Engineer: The binder covers a mostly helical surface of an Enterobacterales phage integrase, where a tryptophan lies between acidic and basic patches.

The target sequence is MKLSHADMRWNELMDEYFFCRSVRVATEWSYLKVLNGFRKFVGETLLPEDIRQQHVREWKREVLKKQNRSTHTWNNKVRHMRAIFNFACSSTLLNLSENPFDGMSDRKRNVRKH

The starting minibinder, our current lead, is SEELRRRRRRFMMRFLDQNDGDDDDDVPDIDDEDADEKAEKHYAGNPQFQRFLREFPEFAREIQQ

Analyst: Binder helix 1 meets the acidic patch, a long loop and helix 2 reach basic residues, and helix 3 helps cover target Trp29. All structures and binding changes here are computed predictions, not measurements.

Engineer: How does the binder fare with Arg8→Lys, Asp29→Ser and Asp36→Asn?

Analyst: That candidate ranks far lower. Lys8 keeps the salt bridge to target Glu28 but leaves target Val25. Ser29 loses the bridge to target Arg79, and Asn36 keeps its hydrogen bonds but leaves target Val23. Removing two acids near target arginines may hurt.

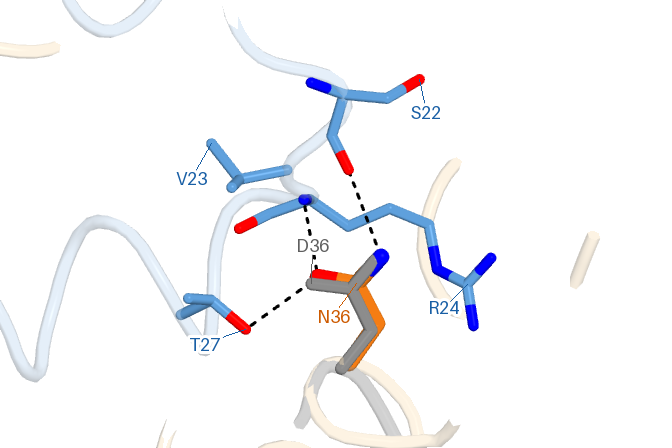
Asp36→Asn near target Arg24 and Thr27, with the old side chain gray, the new orange and target residues blue. The close-ups each come from a single predicted structure, whose polar contacts are dashed; the text follows the consensus of the predictions, so the two can differ.

Engineer: What about Val27→Gln, Ile30→Gln and Phe49→Ile?

Analyst: They are strongly disfavored. In the loop, Val27 rests against target Ser30, Lys33 and Val34, which Gln27 only grazes. Gln30 loses target Arg79, and Ile49 retains only target Trp29. Polar amides probably suit the loop's packing sites poorly.

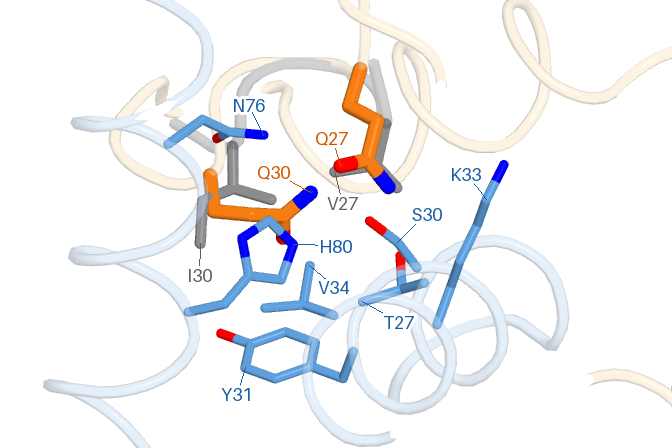
Val27→Gln and Ile30→Gln near target Tyr31, Val34 and His80.

Engineer: And Arg10→Pro with Asp36→Arg?

Analyst: The pair ranks far lower. Proline drops the salt bridge to target Asp15 and may distort helix 1. Arg36 abandons target Arg24 and Thr27 and approaches target Arg21, a like charge.

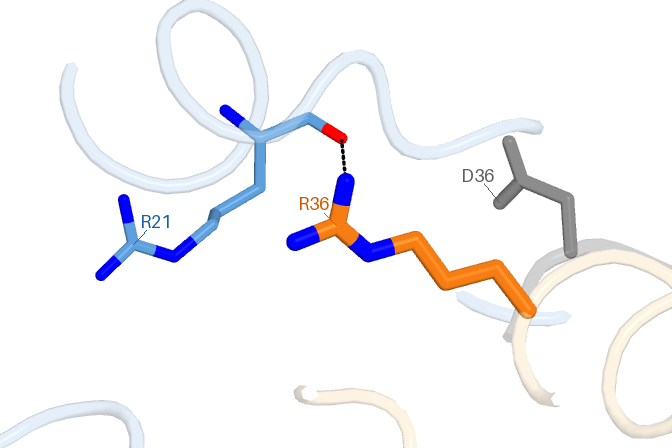
Asp36→Arg near target Arg21, with the old binder overlaid on the new pose.

Engineer: Arg10→Leu, Val27→Ser and Phe52→Ile?

Analyst: The calculation strongly disfavors them. Leu10 cannot pair with target Asp15, Ser27 gives up valine's packing, and Ile52 keeps target Trp29 but loses target Val25. Any of these could contribute.

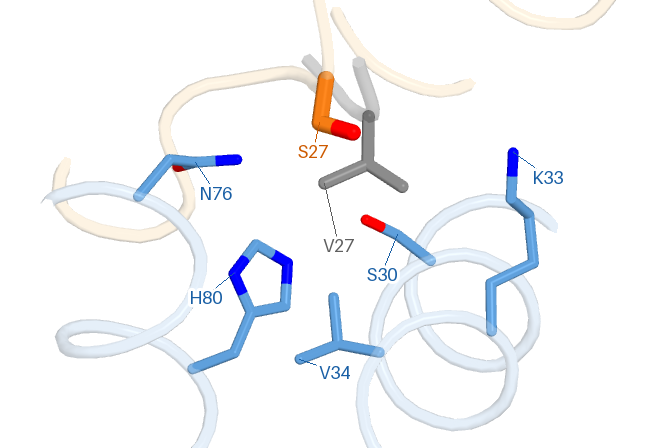
Val27→Ser near target Val34 and Asn76.

Engineer: What do Asp25→Tyr, Gln48→Ala and Phe49→Val do?

Analyst: The rank hardly changes, so the current lead stays. The smaller helix 3 residues cover less, though Val49 still meets target Trp29. Tyr25 may compensate by hydrogen-bonding to that tryptophan and lying against target Lys33.

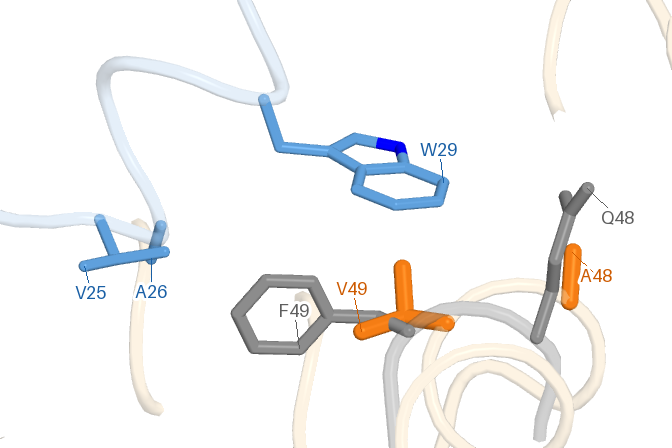
Gln48→Ala and Phe49→Val near target Val25, Ala26 and Trp29.

Engineer: How about Arg9→Lys and Met12→Glu?

Analyst: That ranks lower, and the pose shifts. Arg9 bridges target Asp15 and Glu28, whereas lysine holds no stable contact despite its matching charge. Glu12 loses methionine's packing against target Glu28 and Trp29, perhaps because the acids repel.

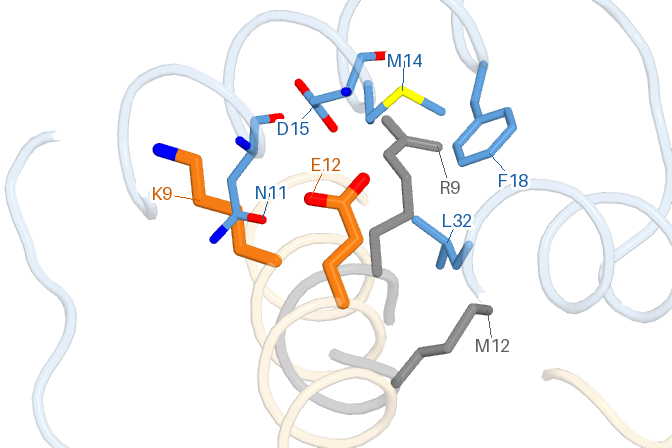
Arg9→Lys and Met12→Glu near target Asp15 and Leu32, with the old binder overlaid on the new pose.

Engineer: Val27→Leu, Ala35→Asp and Gln48→Glu?

Analyst: They rank about level and are not kept. Leu27 still meets target Val34, suggesting another aliphatic residue fits there. Asp35 gains a salt bridge to target Arg21, while Glu48 largely withdraws from target Trp29.

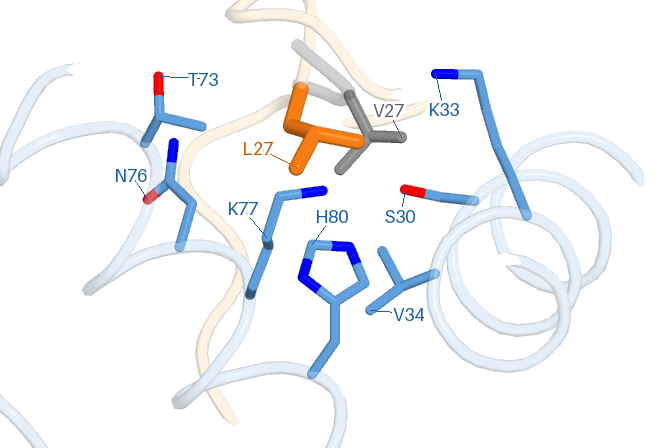
Val27→Leu near target Val34 and Asn76.

Engineer: And Asp20→Phe with Asp25→Glu?

Analyst: This candidate ranks higher and becomes the current lead. Phe20 trades a salt bridge with target Lys40 for packing, plausibly along lysine's hydrocarbon stem. Asp25 only brushes target Arg69, whereas Glu25 makes a backbone hydrogen bond with target Lys33. Either loop substitution could be responsible.

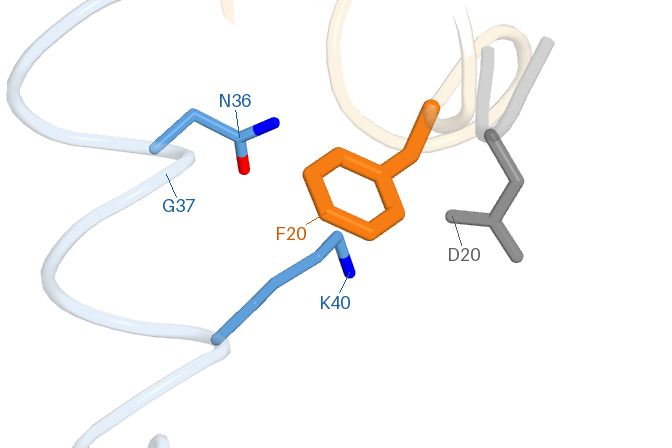
Asp20→Phe near target Asn36, Gly37 and Lys40.

Engineer: What about Arg9→Leu, Phe15→Trp and Asp36→His?

Analyst: They rank far below the current lead. Leu9 packs against the target but forfeits both of arginine's salt bridges. Trp15 still meets target Trp29, and His36 loses the hydrogen bond to target Arg24's backbone. Packing apparently cannot replace those polar links.

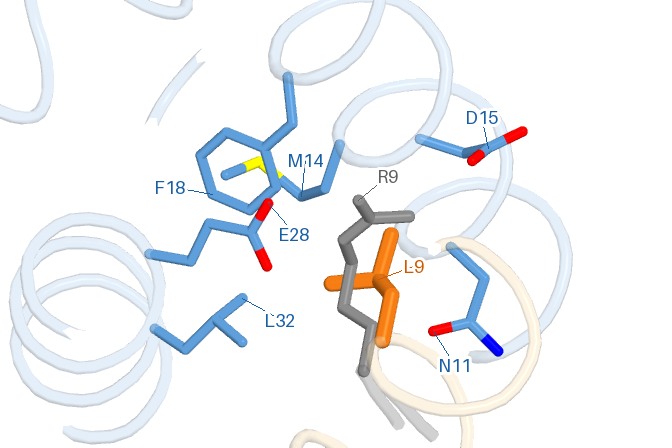
Arg9→Leu near target Asp15, Phe18 and Glu28.

Engineer: Leu16→Val and Phe49→His?

Analyst: These are disfavored, and the binder shifts. Leu16 covers target Trp29, Leu32 and Lys33, but Val16 ends up at target Asp7. His49 keeps phenylalanine's partners, though its polarity may suit that nonpolar patch less.

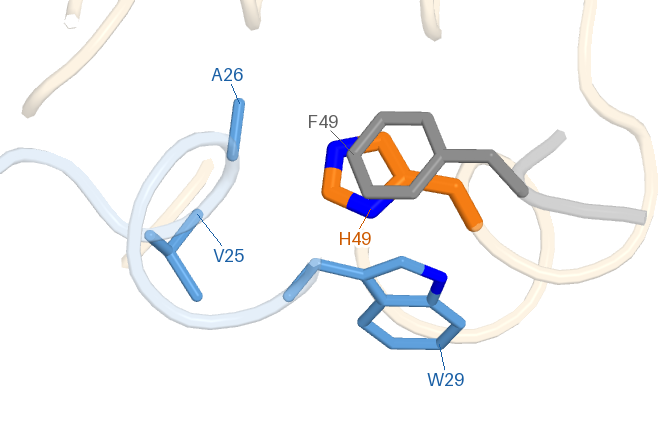
Phe49→His near target Val25, Ala26 and Trp29.

Engineer: How do Arg9→Tyr, Asp29→Glu and Glu40→Lys fare?

Analyst: They rank much lower. Glu29 preserves the bridge to target Arg79, but Tyr9 loses both acidic partners and Lys40 loses target Arg24. Broken charge pairing is the likely cost.

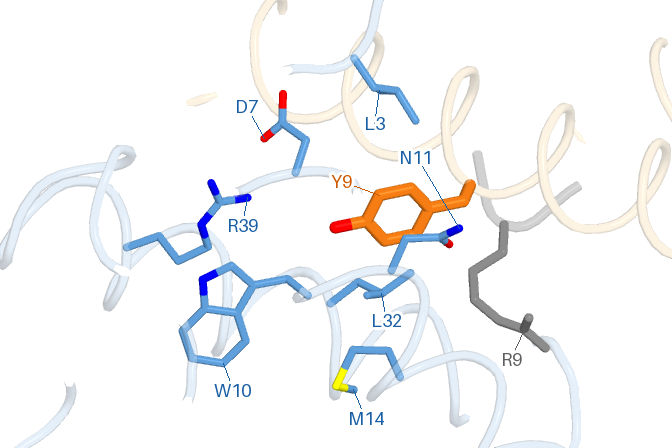
Arg9→Tyr near target Asn11, Met14 and Leu32.

Engineer: Asp22→Val, Asp36→Glu and Glu62→Arg?

Analyst: The calculation favors them, and all three enter the current lead. Glu36 keeps aspartate's charge and its contacts with target Val23, Arg24 and Thr27. Binder positions 22 and 62 have no lasting target contact before or after, so the substituted residues' contacts leave the gain unexplained.

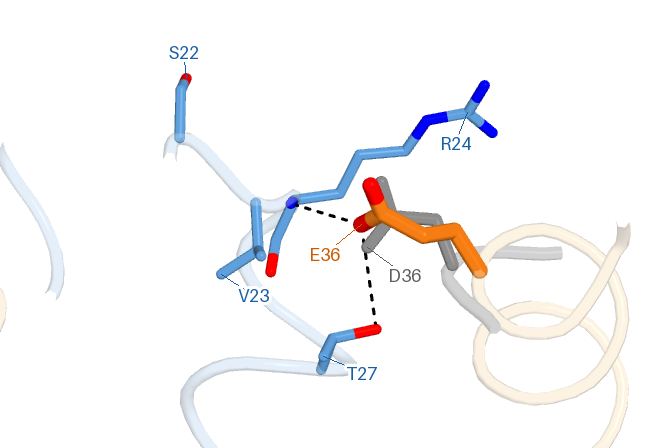
Asp36→Glu near target Val23, Arg24 and Thr27.

Engineer: What about Phe20→Asp with Glu40→Tyr?

Analyst: That ranks far lower. The restored Asp20 still touches target Lys40, without its earlier salt bridge, and Tyr40 loses the bridge to target Arg24. With both changed, phenylalanine's own value stays uncertain.

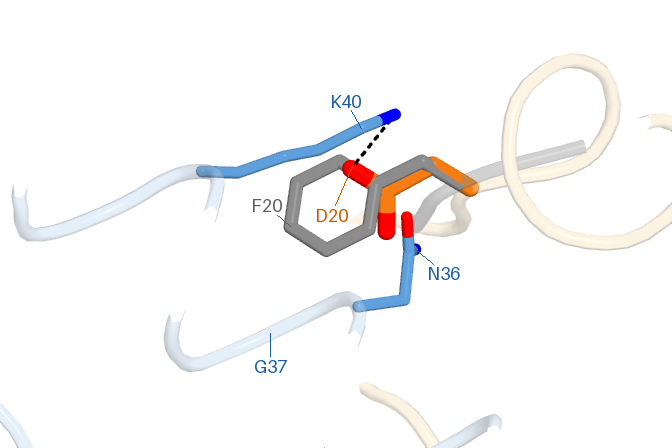
Phe20→Asp near target Asn36, Gly37 and Lys40.

Engineer: And Arg6→Ala with Tyr43→Asp?

Analyst: The pair is heavily disfavored. Ala6 cannot bridge to target Asp15. On helix 2, Tyr43 covers target Ala26 and Trp29 and hydrogen-bonds to target Ser30, while the short aspartate scarcely reaches that surface.

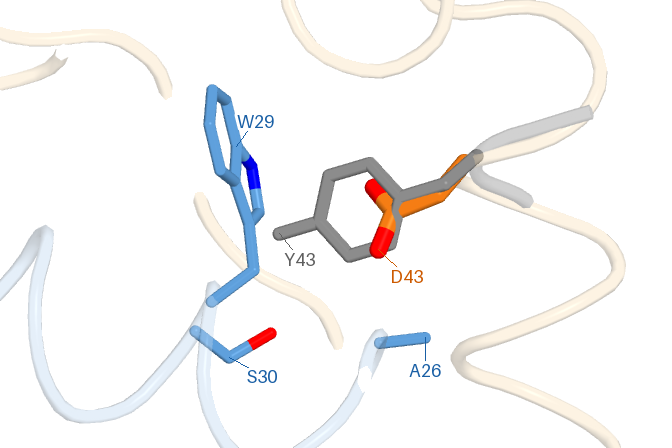
Tyr43→Asp near target Ala26, Trp29 and Ser30.

Engineer: Glu2→Gln and Arg6→Met?

Analyst: This candidate ranks far lower, with a shifted pose. Position 2 lets go of target Phe19, and position 6 of target Asp15. Both side chains stay fairly long but lose their charge, suggesting that charge helps seat helix 1.

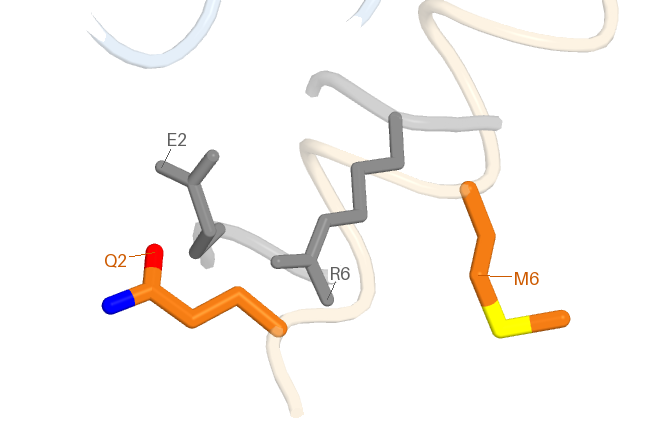
Glu2→Gln and Arg6→Met, with the old binder overlaid on the new pose.

Engineer: How about Asp17→Asn, Phe20→Met and Asp29→Gln?

Analyst: They rank lower. Asn17 exchanges a salt bridge with target Lys40 for a hydrogen bond, and Met20 moves from that lysine to target Asn36. Gln29 touches target His72 instead of bridging to target Arg79. Neutral amides may complement this basic region less well.

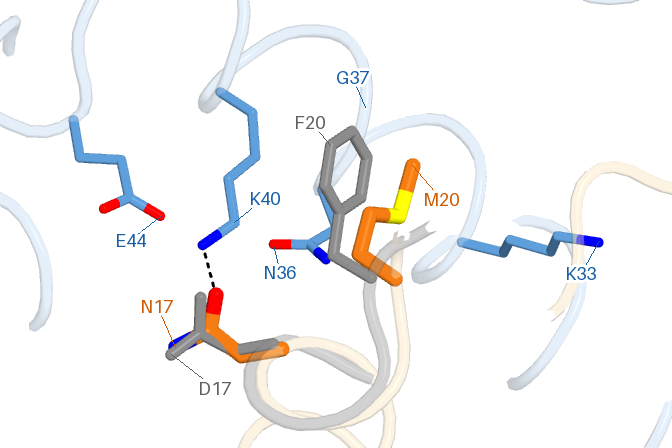
Asp17→Asn and Phe20→Met near target Asn36, Lys40 and Glu44.

Engineer: Arg6→Glu, Val27→Trp and Glu37→Gln?

Analyst: They are strongly disfavored, and the binder cannot be placed reliably, so new contacts are unknown. Glu6 might repel target Asp15, and tryptophan might overfill valine's site. The original Glu37 only skims target Arg24.

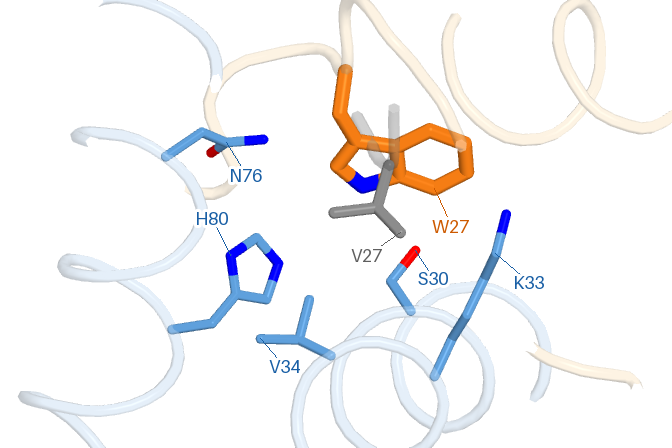
Val27→Trp near target Val34 and His80, with the variant overlaid on the earlier pose.

Engineer: And Glu2→Trp, Arg10→Tyr and Tyr43→Ala?

Analyst: That candidate ranks far lower. Trp2 adds target Asp15 and Phe18 to its contact with target Phe19, but Tyr10 loses arginine's salt bridge and Ala43 leaves target Trp29 and Ser30. Those losses seem to outweigh the added packing.

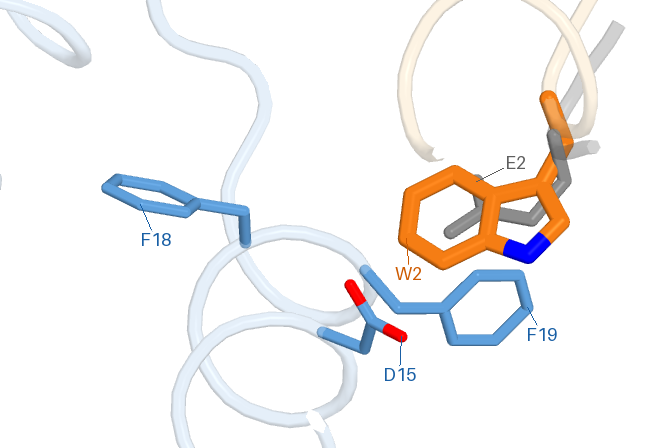
Glu2→Trp near target Asp15, Phe18 and Phe19.

Engineer: Which design ranks highest overall?

Analyst: The one carrying Asp20→Phe, Asp22→Val, Asp25→Glu, Asp36→Glu and Glu62→Arg. It ranks far above the start, with a confidently predicted interface.

Its sequence is SEELRRRRRRFMMRFLDQNFGVDDEDVPDIDDEDAEEKAEKHYAGNPQFQRFLREFPEFARRIQQ

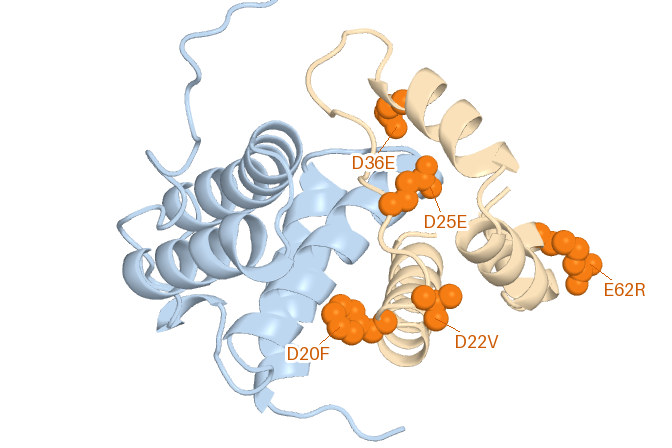
The final complex, with the target pale blue, the binder pale orange and side chains changed from the start as orange spheres.

Engineer: What does this target want from a binder?

Analyst: Substitutions come in groups here, so individual roles are inferred. The predictions favor arginines at binder positions 6, 8, 9 and 10, facing target Asp15 and Glu28. They also favor acids at binder position 29, by target Arg79, and at 36 and 40, by target Arg24.

Between those charged patches, binder Met12, Leu16 and Tyr43 supply bulky, largely nonpolar cover for target Trp29. Helix 3 adds to it, though smaller residues at binder positions 48 and 49 are tolerated alongside Tyr25. In the loop, the favored pattern is valine or leucine at 27, isoleucine at 30, and Phe20 together with Glu25.

The predictions disfavor candidates that replace those arginines, neutralize or reverse those acids, shrink binder Leu16 or Tyr43, or put a polar or very large side chain at binder position 27.